Designing a minibinder against an M48 family metallopeptidase

The target is an M48 family metallopeptidase from Betaproteobacteria, or possibly one domain of it. Its site is mostly helical, with adjoining loops, and mixes nonpolar, polar and charged side chains.

Target sequence: MTFFRLGAVASAASATVLLASCSGMSSFDPNSLAQSGQLASQALMLNDSDVRTLSDKSCAQMDKENQIAPANSPYTQRLNKIATQLGNNINGVPVNYKVYMTKDVNAWAMANGCVRVYSGLMDLMNDDEVRGVVGHEMGHVALGHTKRAMQVAFATSAARSVASSGSGMIASISGSQLGDLTEKFVNAQFSQSQESAADDYSFDTQKNKGYSPAGLVTAFQKLASIDGGKSSLLASHPSSPARAKHIQERLASGK

Starting binder, 88 residues: NEQVRSVLEAIRDFLEDNPDFFDDQELYVEMIDVLIALVDGDEDDRERNRREFRRLRRRYRRQRGDEPEAARELIDLAIDIFEAFENQ

Computed backbone of the complex, before any changes:
Amino acid sequence: MTFFRLGAVASAASATVLLASCSGMSSFDPNSLAQSGQLASQALMLNDSDVRTLSDKSCAQMDKENQIAPANSPYTQRLNKIATQLGNNINGVPVNYKVYMTKDVNAWAMANGCVRVYSGLMDLMNDDEVRGVVGHEMGHVALGHTKRAMQVAFATSAARSVASSGSGMIASISGSQLGDLTEKFVNAQFSQSQESAADDYSFDTQKNKGYSPAGLVTAFQKLASIDGGKSSLLASHPSSPARAKHIQERLASGK
Amino acid sequence: NEQVRSVLEAIRDFLEDNPDFFDDQELYVEMIDVLIALVDGDEDDRERNRREFRRLRRRYRRQRGDEPEAARELIDLAIDIFEAFENQ
Repeated sequence: MTFFRLGAVASAASATVLLASCSGMSSFDPNSLAQSGQLASQALMLNDSDVRTLSDKSCAQMDKENQIAPANSPYTQRLNKIATQLGNNINGVPVNYKVYMTKDVNAWAMANGCVRVYSGLMDLMNDDEVRGVVGHEMGHVALGHTKRAMQVAFATSAARSVASSGSGMIASISGSQLGDLTEKFVNAQFSQSQESAADDYSFDTQKNKGYSPAGLVTAFQKLASIDGGKSSLLASHPSSPARAKHIQERLASGK
Repeated sequence: NEQVRSVLEAIRDFLEDNPDFFDDQELYVEMIDVLIALVDGDEDDRERNRREFRRLRRRYRRQRGDEPEAARELIDLAIDIFEAFENQ
């Protein structure tokens, strides 16, 4: 399970996952099949505005469930400097940076420009390394990876529950459904092709803005070395030897 | 029939538009095409299409664990929709 779910939920609710109600084997109610299909189709066709609205709801839920570092916190001051270096915009969408005060090692970004960095990550990493990780997370947004993951998560939720779906019904999503979707959005796993593209995005963004991308490489090395080589960030973004080698080669060549 | 075909076509279009989202996009497009053919109900091809679907599903099940969770959920959704349709 990804670090975020464990960080927010591990203190109390992990036992409910053990019910393993065969929910991965969730079958349709045959009496709602036509509605389930229509709702899934509509969810796969959500546009950028719909995805941003859903991201607004999910990010607001996360902000409520976490302690946000104050404006004068050293963590906030470090992240503000990194924000100046990475910019306040992803493809025309304004970015909103905050630090969550938690020991967990994680960071994520959503399609509405909501970027969250955990103080546990900032304790582990220097600012160049944090910049590399945040750039990678912003890459998933910029390349449309998070939008597509949200479309699929919403489609499967809508089809299997028949409740609170369709484009006009995002505003009426139940708190329970929003909680389940938020977990999927924050804990999203991407393909190795998408991970490699996000690595390149972070590298290119830093290089093109005049900052060293070396922290991306050392950040991955640090993640691989902690407590048996596992972290929630690495669990959501598994590395491969090919990805690590590719970025190391780019760094050595300067290209 | 129309509604099931329509959702399978929406999933097919998503697969085609997002090849980087899936490790084996070609397999999954082929699976959806066979499912649509089965929904269309052409009796001349029905046994061939069923044999082909079983072959593709075995291949998917062998590699399913390598896919990201969202990709697995979408392919599983397509299969579940078809099986619910067939059991009506």

Every structure and binding outcome here is computed from a model, not measured. Each design adds mutations to the reference, meaning the best binder so far, and is compared with it.

1. Does p.Gln88Trp do anything to binding, given that the binder's last residue only grazes target Pro30 and Leu33? Yes, it is predicted to weaken it. Trp88 rests on target Pro30, but binder Leu74 loses target Leu44, and binder Ala84 loses target Leu33. Accommodating the bulky ring may disturb packing elsewhere. The starting binder remains the reference.

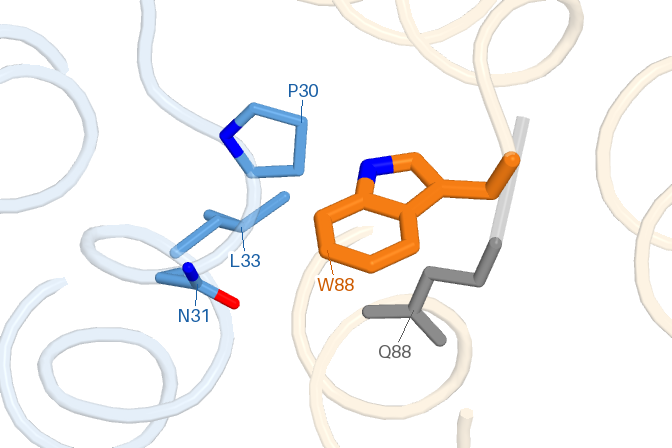
The p.Gln88Trp site, with the old side chain in gray, the new one in orange, and target Pro30, Asn31 and Leu33 in blue. These views use one predicted model apiece and draw its polar contacts as dashes; some don't hold up in repeat predictions, and the text doesn't count them.

2. Binder Phe14, in helix 1, touches target Leu44, Arg148, Gln151 and Val152, while binder Phe21, in the following loop, touches target Arg148, Ala149 and Val152. Is complex formation favored or disfavored by p.Phe14Met + p.Phe21Leu? Strongly disfavored, in the model. Met14 loses target Gln151, and Leu21 keeps only target Arg148. Both replacements are hydrophobic, so the broad shape of one or both rings probably matters. Neither mutation is kept.

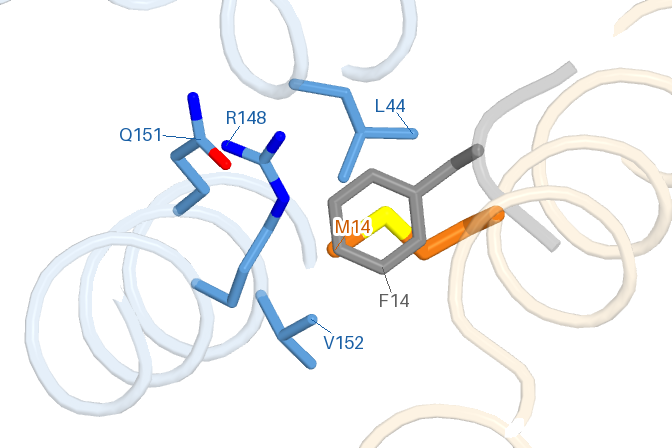
The p.Phe14Met site beside target Leu44, Arg148, Gln151 and Val152.

3. Binder loop residue Asp20 touches target Gln194 and makes a backbone hydrogen bond to target Ser191. Binder Leu74, in helix 4, lies against target Leu44 and Val152. What happens to binding with p.Asp20Leu + p.Leu74Ser? Predicted binding falls sharply, and the reference stands. The binder cannot be placed reliably, so its new contacts are unknown. Serine may leave a nonpolar patch uncovered, but either mutation could be responsible.

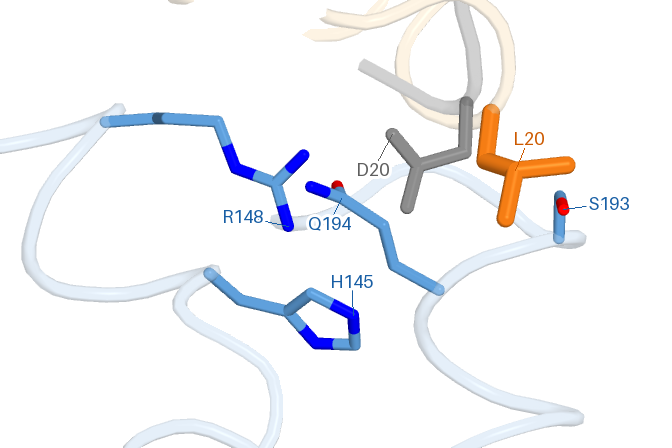
The p.Asp20Leu mutation, overlaid on the reference pose, near target His145, Arg148, Ser193 and Gln194.

4. Binder loop residue Asn18 leans on target Arg148 and hydrogen-bonds to it. Does p.Asn18Arg affect binding at all? Yes, it greatly weakens predicted binding and is dropped. No dependable bound arrangement emerges. A plausible cause is that a short, neutral hydrogen-bond partner becomes a long, positive side chain beside another positive charge.

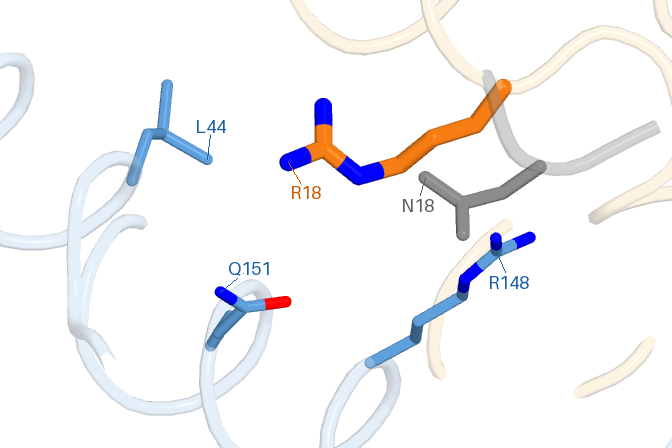
The p.Asn18Arg site with target Leu44, Arg148 and Gln151.

5. Binder Leu77, in helix 4, sits against target Phe28, Thr156 and Ala159. Does p.Leu77Trp favor or disfavor the complex? The prediction heavily disfavors it, so leucine stays. Trp77 touches target Ala40 and Ala159. Further along the helix, binder Asp80 loses its salt bridge to target Arg160, and binder Ile81 and Ala84 lose target Phe28 and Leu33, respectively. The large ring seems to wedge this stretch away from the target.

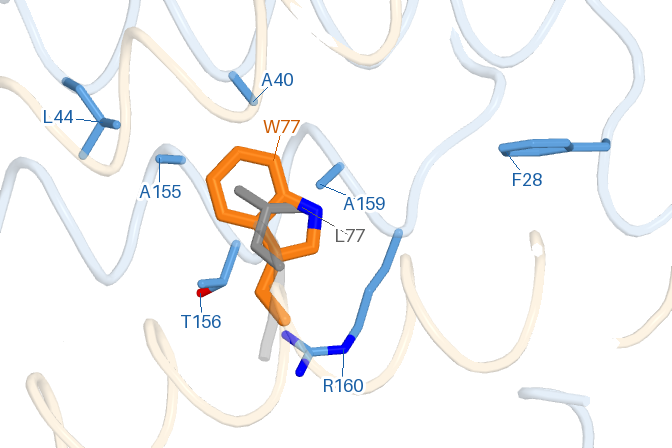
The p.Leu77Trp site among target Phe28, Ala40, Thr156, Ala159 and Arg160.

6. Binder Val7, in helix 1, meets target Gly37, and binder Ile81, in helix 4, meets target Phe28. Suppose p.Val7Ala + p.Ile81Leu is introduced: what happens to binding? Predicted binding increases, and this design becomes the reference. Both positions keep their partners, Ala7 adds a backbone hydrogen bond to target Ser41, and binder Ile11 reaches target Leu44, although binder Leu77 loses target Ala159. The smaller alanine may let helix 1 settle closer, but the effects of the two mutations cannot be separated.

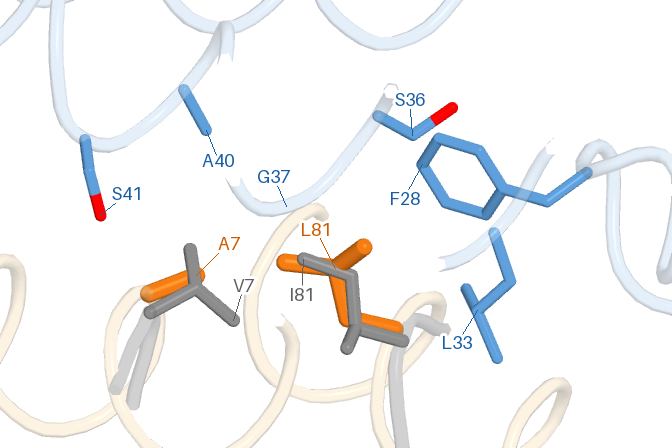
The p.Val7Ala + p.Ile81Leu sites with target Phe28, Leu33, Ser36, Gly37, Ala40 and Ser41.

7. Binder Ala70, early in helix 4, touches target Val152. Does p.Ala70Leu make any difference to binding? Yes, it strengthens it in the model and is carried forward. Leu70 reaches target Ala149 and Ala153, while binder Glu73 hydrogen-bonds to target Thr156 and binder Leu77 recovers target Ala159. The target's small alanines probably leave a nonpolar hollow that leucine fills more fully.

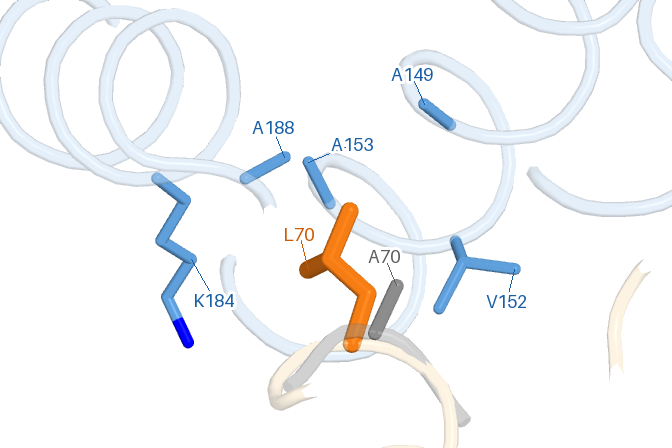
The p.Ala70Leu site with target Ala149, Val152, Ala153, Lys184 and Ala188.

8. In helix 4, binder Glu73 hydrogen-bonds to target Thr156 and forms a salt bridge with target Lys184, while binder Leu77 touches target Thr156 and Ala159. Is complex formation helped or hindered by p.Glu73Leu + p.Leu77Lys? It is predicted to be severely hindered, and the pair is discarded. The model gives no trustworthy placement. Leucine cannot make glutamate's polar bonds, and lysine brings charge to a largely nonpolar spot near target Arg160, so either could contribute.

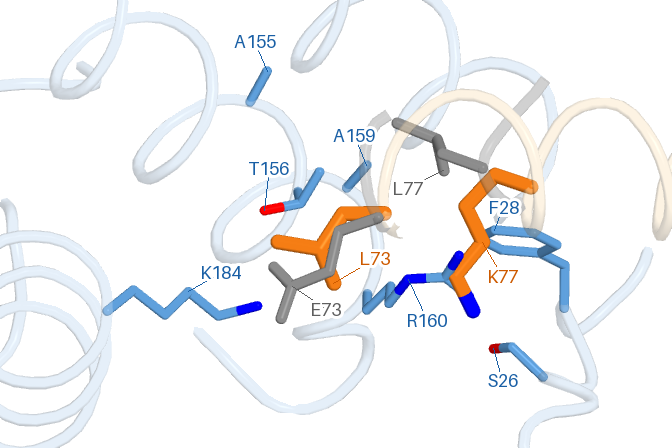
The p.Glu73Leu + p.Leu77Lys mutations, overlaid on the reference pose, with target Phe28, Thr156, Ala159, Arg160 and Lys184.

9. Binder Val4, in helix 1, touches target Leu33, and binder Asp20 contacts target Ser191 and Gln194. What becomes of binding with p.Val4Arg + p.Asp20His? Predicted binding stays about the same, so the reference is unchanged. Arg4 still touches target Leu33, perhaps through its nonpolar stem. His20 keeps the backbone hydrogen bond to target Ser191 and trades target Gln194 for Ser193. A bond made through the backbone may explain why this swap is tolerated.

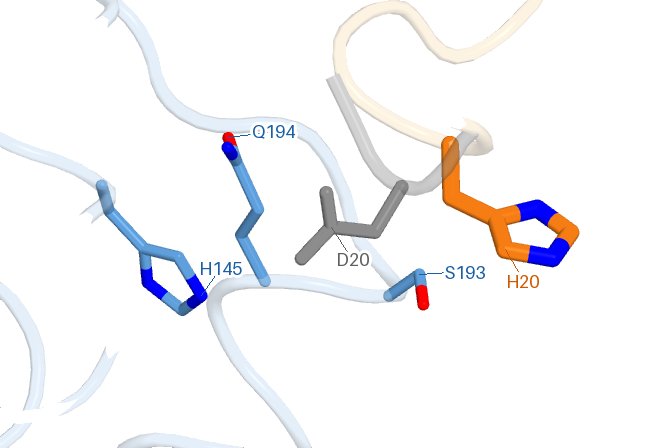
The p.Asp20His site near target His145, Ser193 and Gln194.

10. Binder Leu74 covers target Leu44 and Val152, while binder Asp80, also in helix 4, touches target Phe28 and pairs with target Arg160. Does p.Leu74Tyr + p.Asp80Thr do anything to binding? Yes, computed binding is much weaker, and neither mutation is retained. Tyr74 keeps the same partners, and Thr80 still touches target Phe28, but the salt bridge is gone. Binder Ile11 also loses target Leu44. The missing charge, crowding by tyrosine, or both may be at fault.

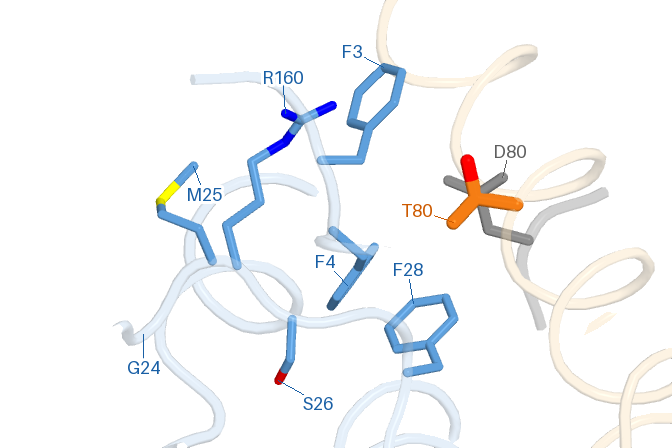
The p.Asp80Thr site with target residues including Ser26, Phe28 and Arg160.

11. Binder Glu73 bonds with target Thr156 and Lys184, and binder Leu77 rests on target Thr156 and Ala159. Is the complex favored or disfavored by p.Glu73Gln + p.Leu77Gln? Strongly disfavored, by prediction, so the reference holds. Gln73 hydrogen-bonds to both partners but cannot form a salt bridge, and Gln77 hardly reaches the target. The binder shifts, separating its Asp80 from target Arg160 and its Leu81 from target Phe28. Polar, neutral glutamine may be a poor substitute for the charge, the hydrophobic packing, or both.

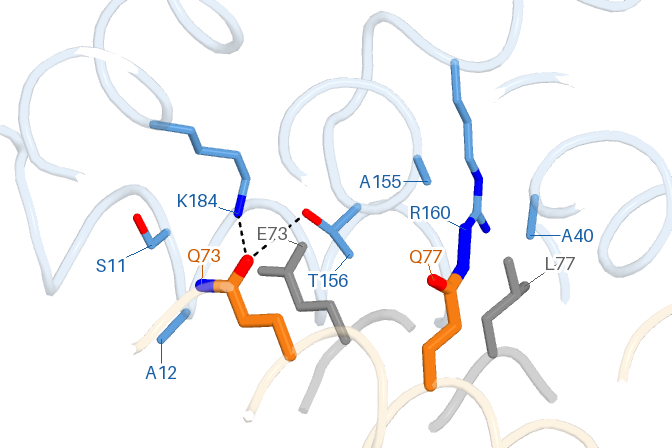
The p.Glu73Gln + p.Leu77Gln sites with target Ala40, Ala155, Thr156, Arg160 and Lys184.

12. Binder Leu70 nestles against target Ala149 and Ala153. If p.Leu70Gln is introduced, what happens to binding? Modelled binding decreases, and leucine stays. Gln70 touches target Ala149 and Ala188 and hydrogen-bonds to the backbone of target Gln189, but leaves target Ala153. Since leucine outperforms both alanine and glutamine, this spot appears to reward size and hydrophobicity together.

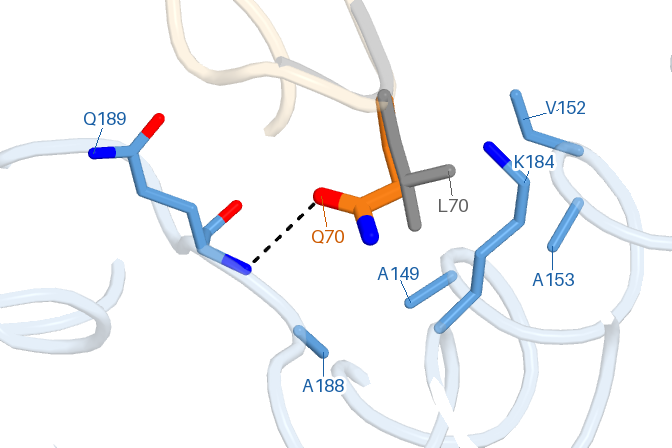
The p.Leu70Gln site with target Ala149, Ala153, Ala188 and Gln189.

13. Binder loop residue Asp23 only brushes target Ser191, Gln192 and Ser193, while binder Ala84, in helix 4, touches target Phe28 and Leu33. Does p.Asp23Glu + p.Ala84Gly change binding at all? Yes, it is predicted to strengthen it, and this design becomes the reference. Glu23 lies against target Ser191 and hydrogen-bonds to the backbone of target Gln192. Gly84 makes little contact, but binder Leu81 gains target Ser36 and binder Phe21 regains target Ala149. Glutamate's extra reach is a plausible reason, though glycine may also help the helix settle.

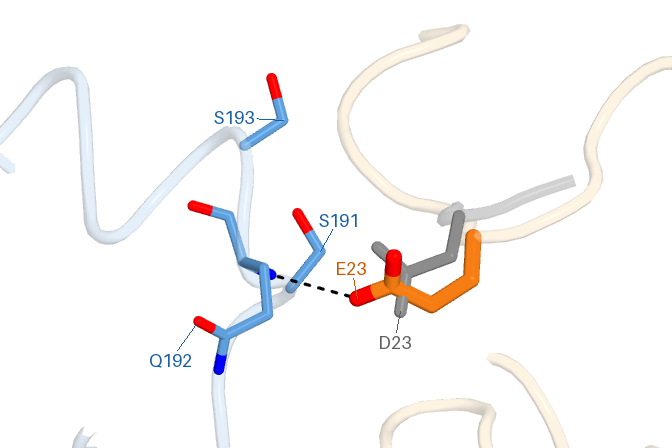
The p.Asp23Glu site beside target Ser191, Gln192 and Ser193.

14. Binder Phe14 lies across target Leu44, Arg148 and Val152, and binder Glu23 engages target Ser191 and Gln192. Is complex formation favored or disfavored by p.Phe14Gln + p.Glu23Ser? Greatly disfavored in the model, so the pair is dropped. Gln14 touches target Leu44 and hydrogen-bonds to its backbone and to target Gln151, but loses target Arg148 and Val152. Ser23 makes no consistent contact. The new hydrogen bonds apparently cannot offset the combined loss of ring packing and loop contact.

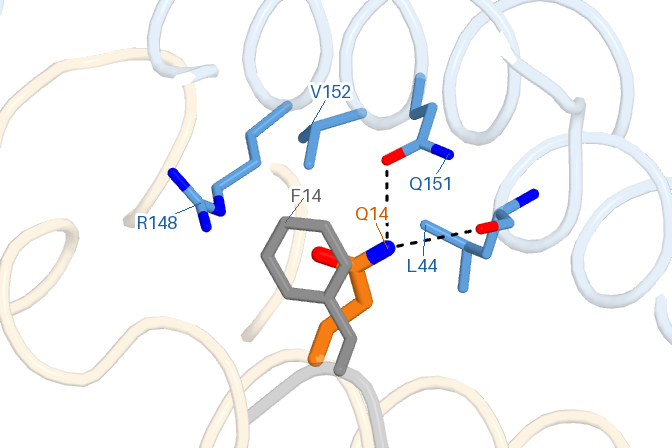
The p.Phe14Gln site with target Leu44, Arg148, Gln151 and Val152.

The best binder overall is design 13, which carries p.Val7Ala + p.Asp23Glu + p.Ala70Leu + p.Ile81Leu + p.Ala84Gly. It is predicted to bind far better than the starting binder, and its interface is modelled with confidence.

Final sequence: NEQVRSALEAIRDFLEDNPDFFEDQELYVEMIDVLIALVDGDEDDRERNRREFRRLRRRYRRQRGDEPELARELIDLAIDLFEGFENQ

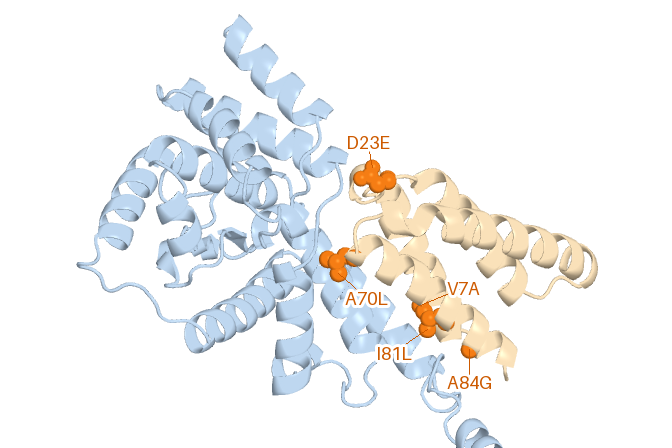
The whole final complex, with the target in pale blue, the binder in pale orange, and side chains that differ from the start as orange spheres.

The predictions favor a binder with a closely fitted nonpolar face. Aromatic Phe14 and Phe21 cover the area around target Arg148 and Val152, while leucines at binder positions 70, 74, 77 and 81 run from target Ala149 to Phe28. Single mutations support Leu70 and Leu77. Evidence for the others, and for small residues at binder positions 7 and 84, comes from paired changes.

Around that face, the predictions favor matched polar partners: neutral Asn18 for target Arg148, acidic Glu73 and Asp80 for target Lys184 and Arg160, and Glu23 for the backbone of target Gln192. Binder positions 4 and 20 appear to allow some variety. The models argue against tryptophan at binder position 77 or 88, arginine at 18, and polar replacements within the nonpolar face, even when they add hydrogen bonds.